Biochemist: The target is SLX4 isoform 1 from Saccharomyces cerevisiae: MGSSHHHHHHSQSAASSIASPEKFCEIMMSQSMKELRQSLKTVGLKPMRTKVEIIQSLQTASQILSTANPDNKGEHGGVANFSKIEIFDHLTELIEAFPDFLERIYTFEPIPLNELIEKLFSAEPFVSQIDEMTIREWADVQGICLRNDKK

The starting nanobody, numbered sequentially along its chain, is: EVQLLESGGGLVQPGGSLRLSCAASGRTISNFNMGWFRQAPGKGREFVATILWSDGSTYYGDSVKGRFTISRDNSKNTAYLQMNSLRAEDTAVYYCAAREYTYRGGRDFLSKAYWGQGTQVTVSS

Predicted starting complex, target first:
Amino acid sequence: MGSSHHHHHHSQSAASSIASPEKFCEIMMSQSMKELRQSLKTVGLKPMRTKVEIIQSLQTASQILSTANPDNKGEHGGVANFSKIEIFDHLTELIEAFPDFLERIYTFEPIPLNELIEKLFSAEPFVSQIDEMTIREWADVQGICLRNDKK
Amino acid sequence: EVQLLESGGGLVQPGGSLRLSCAASGRTISNFNMGWFRQAPGKGREFVATILWSDGSTYYGDSVKGRFTISRDNSKNTAYLQMNSLRAEDTAVYYCAAREYTYRGGRDFLSKAYWGQGTQVTVSS
């Protein structure tokens, strides 16, 4: 076989790259709204109204998290190559850049949720697309004490 | 790995006193900040007190200032909460917490927090 056709399959083994922006969009556009919404929920991102918005959110998250572990395809029907755990790791890296905030965490100072979100957003605007429950879950895992949002 | 076990809770009359202990095992806690928290039924977890490993500085929640004192005894690997002038609103499960300061490669890292299982304090006549 040969032959002549496999040249224009182009980037043969490399054509398997799911990280290609063009290929990522094409694959995700083939999914239903239900599947895309489930992908957002699974990874802890806010719901979006349109397919384009969901795909942009997932793609942006994937690009931001690309230095994380190797591709981690969700088993919940999405094409996301990251998980909620990578989002948690990223949030930790963001907050570690603020020594004054770390000192408050070290001392078990209760922190208002809105203040925590504002600090994270200042370092990474994409935080506005992370679901608030995901941020609360991350804070709980890290032992960050939240104030007033617990009642 | 660190395990924390609270003790010293119980039933006490208003105006009374109790001393809570938080015994740590697994590792020494001399370089850990220690804290106490409490949770009453139907309420969120409330900060009570913290003591810093570095200089022994202490901080208290507004509702307990002047009545409660946090301390530590590194030779016994234990932190304490002395509770005086107890009130009905102090009724709660009290939790001990510990967090190690971690500095590596010229930067600070967010270390794991350890929590105890809690001890019940009930203030009633």

Structural biologist: All structures and binding outcomes here are computed, and none has been checked by experiment.

Biochemist: What does the first trial, Leu52→Phe/Arg99→Ser, do?

Structural biologist: Predicted affinity decreases. Leu52 in CDR2 rests on target Thr107. Arg99 in CDR3 lies against target Ile105, Tyr106 and Phe108 and hydrogen-bonds to the backbone of Gln142 and Gly143. Serine lacks that reach, but the variant has no reliable pose, and either swap could be responsible.

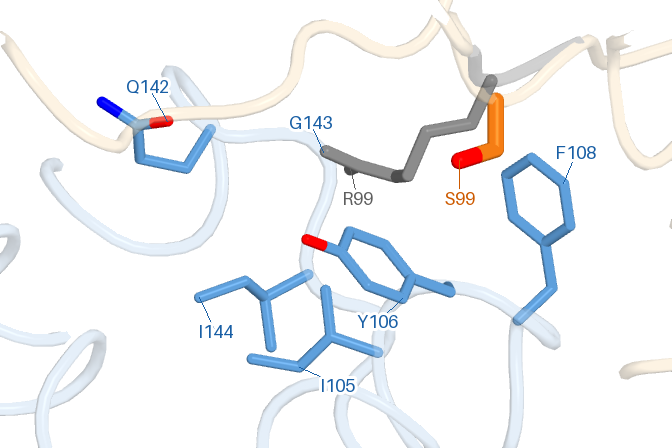
Arg99→Ser overlaid on the earlier pose near target Ile105, Tyr106 and Phe108, with the old side chain gray, the new orange and the target blue. Here and below, any dashes link polar atoms that lie close in one sampled model; the text goes by what most predictions agree on, which may be fewer bonds.

Biochemist: And Arg99→Ile/Leu110→Tyr?

Structural biologist: A predicted loss, with uncertain docking. Isoleucine cannot make arginine's side-chain hydrogen bonds. Leu110, also in CDR3, nestles among target Thr92, Glu96, Leu102, Ile105 and Gln142, where tyrosine may be too bulky.

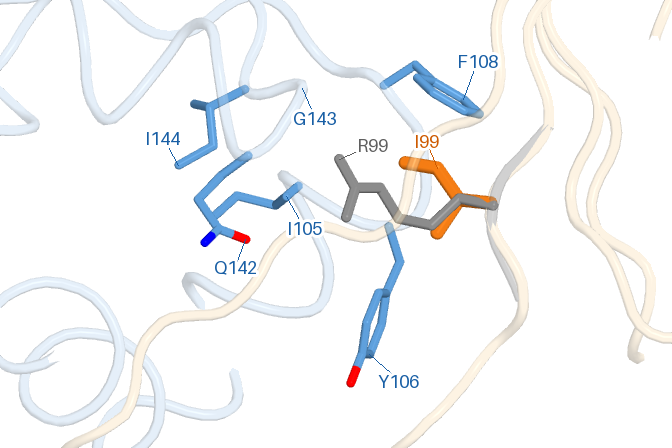
Arg99→Ile overlaid on the earlier pose near target Gln142 and Gly143.

Biochemist: What about Leu110→Lys alone?

Structural biologist: It is predicted to bind worse, and no dependable pose emerges. Although target Glu96 is nearby, leucine's contacts with target Leu102 and Ile105 suggest a site better suited to hydrocarbon than to charge.

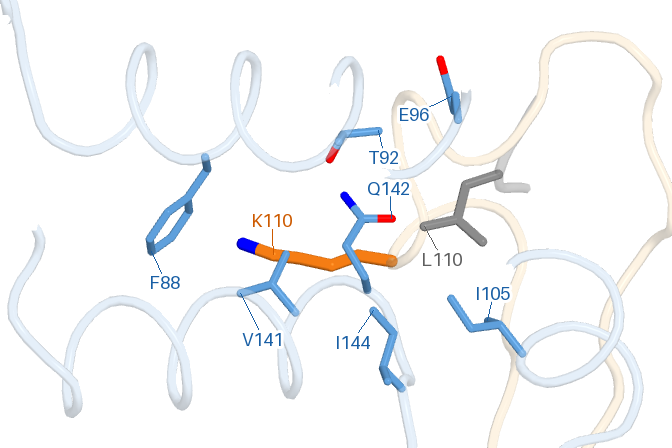
Leu110→Lys overlaid on the earlier pose near target Thr92, Glu96 and Ile105.

Biochemist: How does Ala98→Pro fare?

Structural biologist: Predicted affinity falls. Ala98 only grazes target Phe108, so contacts explain little. Proline may distort the base of CDR3, though the pose is too uncertain to tell.

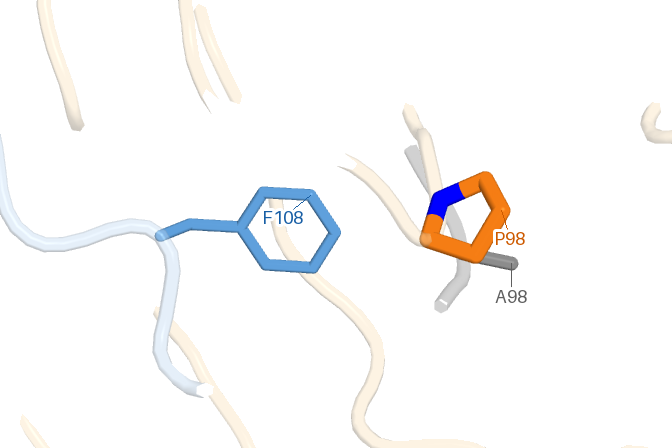
Ala98→Pro overlaid on the earlier pose beside target Phe108.

Biochemist: Next is Leu110→Arg/Ser111→Thr.

Structural biologist: The pair brings a predicted loss and no clear placement. Ser111 merely brushes target Gln142, while arginine replaces the well-packed leucine with a charge. That echoes the lysine result, without clearing threonine.

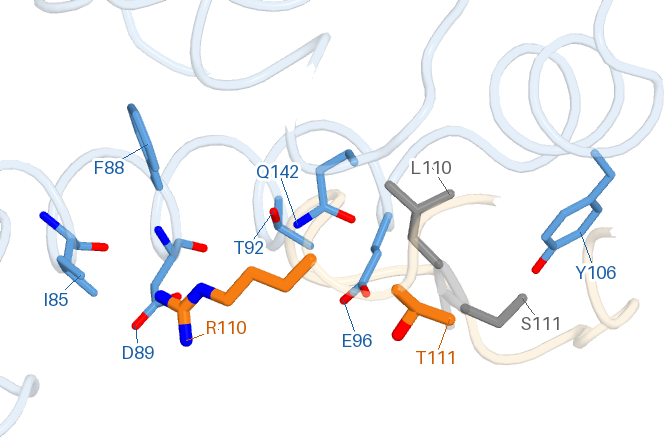
Leu110→Arg/Ser111→Thr overlaid on the earlier pose near target Thr92, Glu96 and Gln142.

Biochemist: What happens with Gly35→Ala in CDR1?

Structural biologist: Predicted affinity increases, and this becomes the working design. Glycine hardly reaches target Phe108, whereas alanine packs against it. The added methyl probably fills a small gap beside the ring.

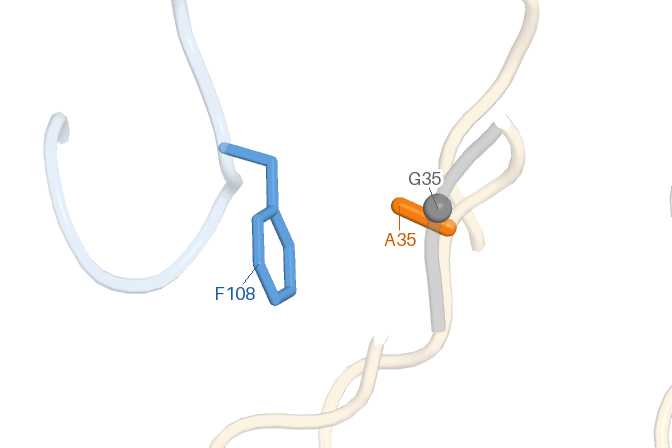
Gly35→Ala beside target Phe108.

Biochemist: And Ala97→Lys/Tyr101→Gln in CDR3?

Structural biologist: That gives a large predicted loss, with no trustworthy pose. Ala97 sits against target Phe108, and Tyr101 against target Tyr106. Lysine may crowd the first site and glutamine gives up a ring at the second, but their effects cannot be separated.

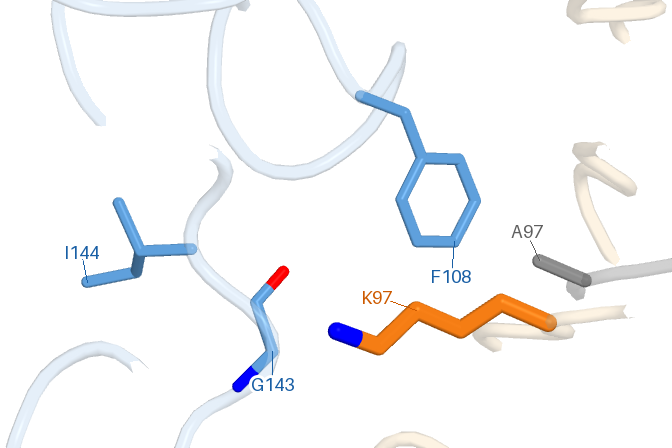
Ala97→Lys near target Phe108, Gly143 and Ile144.

Biochemist: What about Ala113→Ser, further along CDR3?

Structural biologist: It is predicted to bind much worse, and its placement is unresolved. Ala113 only skims target Phe108, Gln142 and Gly143, which does not explain so large an effect.

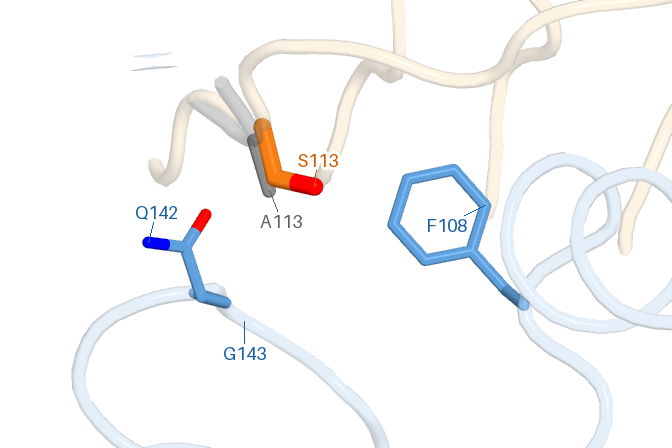
Ala113→Ser overlaid on the earlier pose near target Phe108, Gln142 and Gly143.

Biochemist: How does Leu52→Phe do by itself?

Structural biologist: Predicted affinity decreases sharply. There is no convincing pose to inspect, but the space where leucine meets target Thr107 may not accommodate a rigid ring.

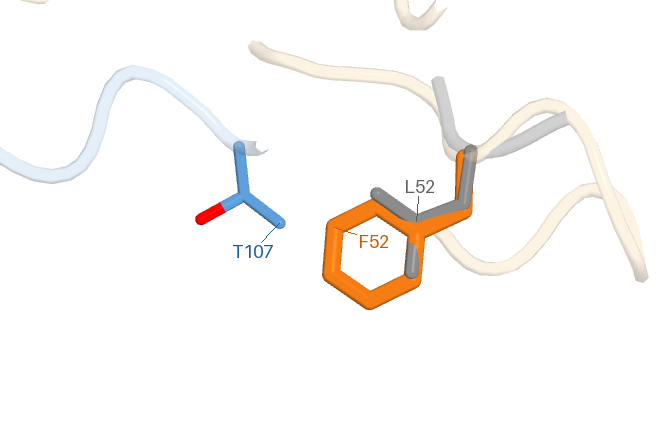
Leu52→Phe beside target Thr107.

Biochemist: Then Asp108→Leu/Phe109→Thr in CDR3?

Structural biologist: A predicted gain, and both swaps join the working design. Asp108 barely meets target Glu96, Pro99 and Leu102, whereas leucine packs against target Leu102 and Tyr106. Thr109 keeps phenylalanine's contact with Glu96 and its backbone hydrogen bond to Tyr106.

Elsewhere, binder Tyr101 gains packing and a hydrogen bond with target Glu103, and binder Thr102 bonds to Tyr106, while binder Asn33 stops packing on that ring. Replacing an acid near Glu96 with a hydrophobic group plausibly helps, but neither swap is tested alone.

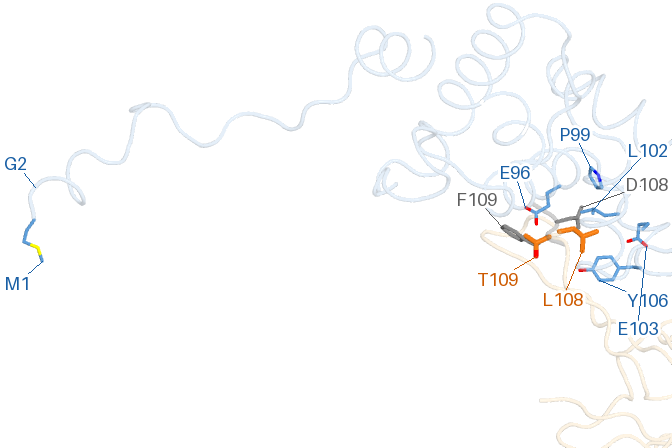
Asp108→Leu/Phe109→Thr near target Glu96, Leu102 and Tyr106.

Biochemist: What comes of Thr109→Leu/Leu110→Phe?

Structural biologist: Predicted affinity drops. Phe110 keeps leucine's partners and also reaches target Glu96 and Ile144, but Leu109 loses its packing on Glu96. Binder Thr102 loses a hydrogen bond to target Tyr106, and binder Ser111 its packing there. The extra bulk may shift the loop.

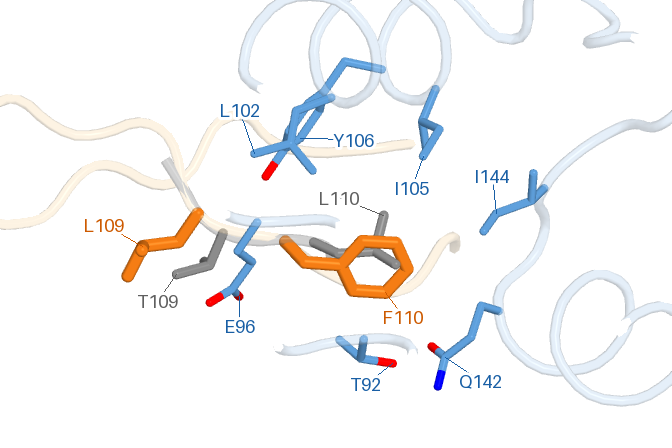
Thr109→Leu/Leu110→Phe near target Glu96, Tyr106 and Ile144.

Biochemist: And Met34→Ile/Arg107→Lys?

Structural biologist: Predicted affinity is essentially unchanged, so the working design stays. Ile34 in CDR1 brushes target Phe108, where methionine has no lasting contact. Lys107 in CDR3 drops arginine's hydrogen bond to the backbone of target Glu96, and binder Arg99 slips off target Ile105. These changes may be minor or may cancel.

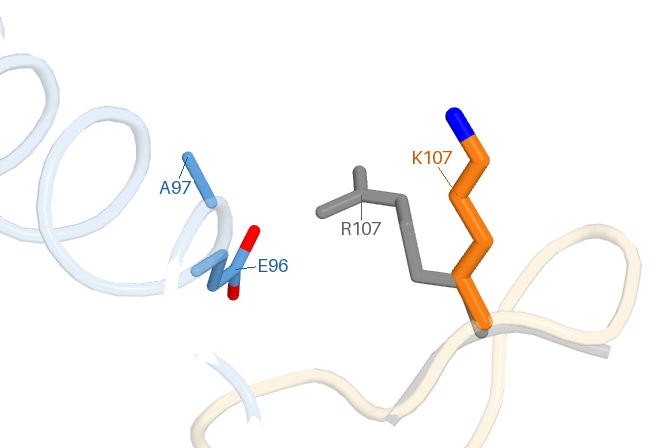
Arg107→Lys near target Glu96 and Ala97.

Biochemist: What about Tyr101→Phe/Arg107→Leu?

Structural biologist: This is predicted to bind worse. Phe101 still meets target Tyr106 but loses both packing and the hydrogen bond with target Glu103. Leu107 leaves target Glu96, and binder Ser111 loses a hydrogen bond to Tyr106. Since the previous trial tolerates losing Arg107's bond, the missing hydroxyl is the likelier cause, though it is not isolated.

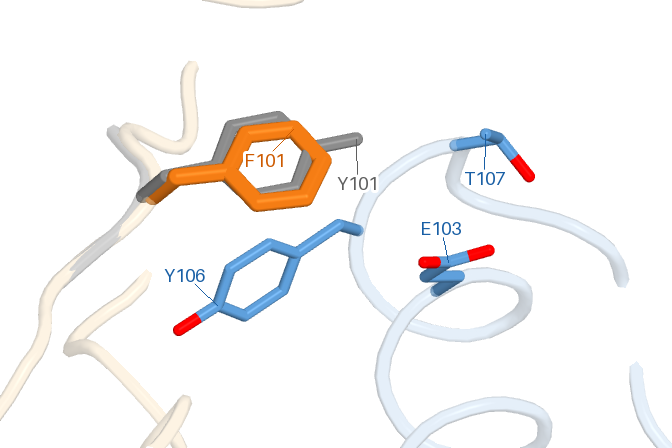
Tyr101→Phe near target Glu103, Tyr106 and Thr107.

Biochemist: How does Asn31→Thr/Ser111→Gly turn out?

Structural biologist: Predicted affinity increases, and the working design takes both. Neither residue at CDR1 position 31 touches the target consistently. Gly111 keeps the backbone hydrogen bond to target Tyr106 but gives up serine's side-chain bond and packing. The contacts do not explain the gain, although glycine might let the loop settle more comfortably.

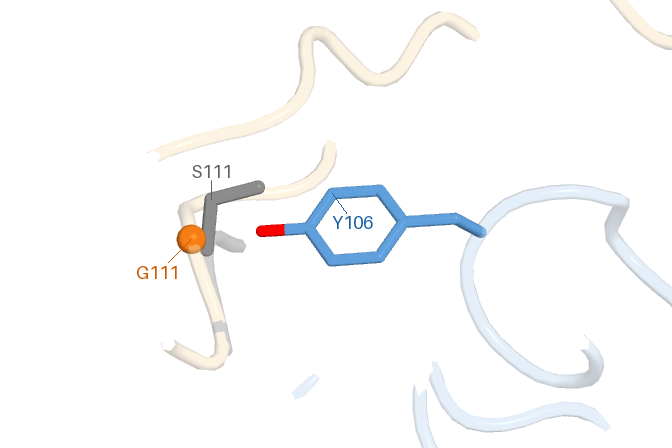
Ser111→Gly beside target Tyr106.

Biochemist: And Ala97→Lys/Leu110→Gly?

Structural biologist: A steep predicted loss, with no settled pose. Lysine again replaces the small residue against target Phe108, while glycine removes the side chain that meets target Leu102 and Ile105. Either could be costly.

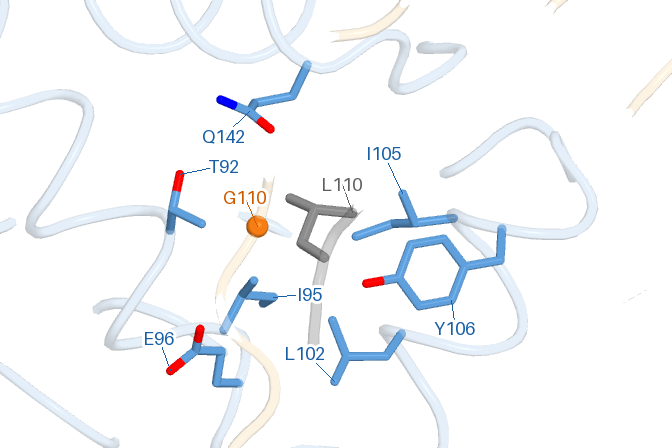
Leu110→Gly near target Glu96, Leu102 and Ile105.

Biochemist: Which design is best overall?

Structural biologist: The one carrying Asn31→Thr/Gly35→Ala/Asp108→Leu/Phe109→Thr/Ser111→Gly. It shows a large predicted gain over the start, with moderate confidence in the interface.

Its sequence is: EVQLLESGGGLVQPGGSLRLSCAASGRTISTFNMAWFRQAPGKGREFVATILWSDGSTYYGDSVKGRFTISRDNSKNTAYLQMNSLRAEDTAVYYCAAREYTYRGGRLTLGKAYWGQGTQVTVSS

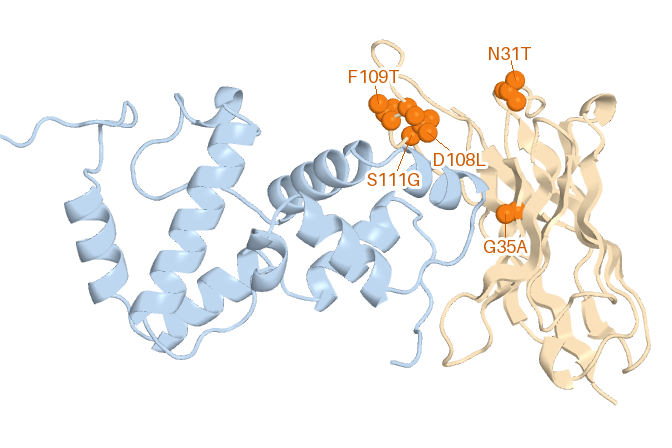
The final complex, with the target pale blue, the binder pale orange and side chains differing from the start as orange spheres.

Biochemist: So what does this target want from a binder?

Structural biologist: The predictions favor close nonpolar packing, supported by hydrogen bonds, around target Tyr106 and Phe108. Small alanines at binder positions 35 and 97 suit Phe108, alongside framework Phe37. Leucine suits binder position 52 against target Thr107, position 108 against Leu102 and Tyr106, and position 110 among Thr92, Glu96, Leu102, Ile105 and Gln142.

For polar contacts, they favor keeping binder Arg99, which reaches the target backbone at Gln142 and Gly143, and binder Tyr101, whose hydroxyl can pair with target Glu103. Binder Thr109 and Gly111 hold target Tyr106 through backbone bonds.

They disfavor a charge at binder position 110, phenylalanine at 52, proline at 98 and serine at 113. Lysine at 97 and aromatics or glycine at 110 also look unfavorable, though each appears only in paired swaps.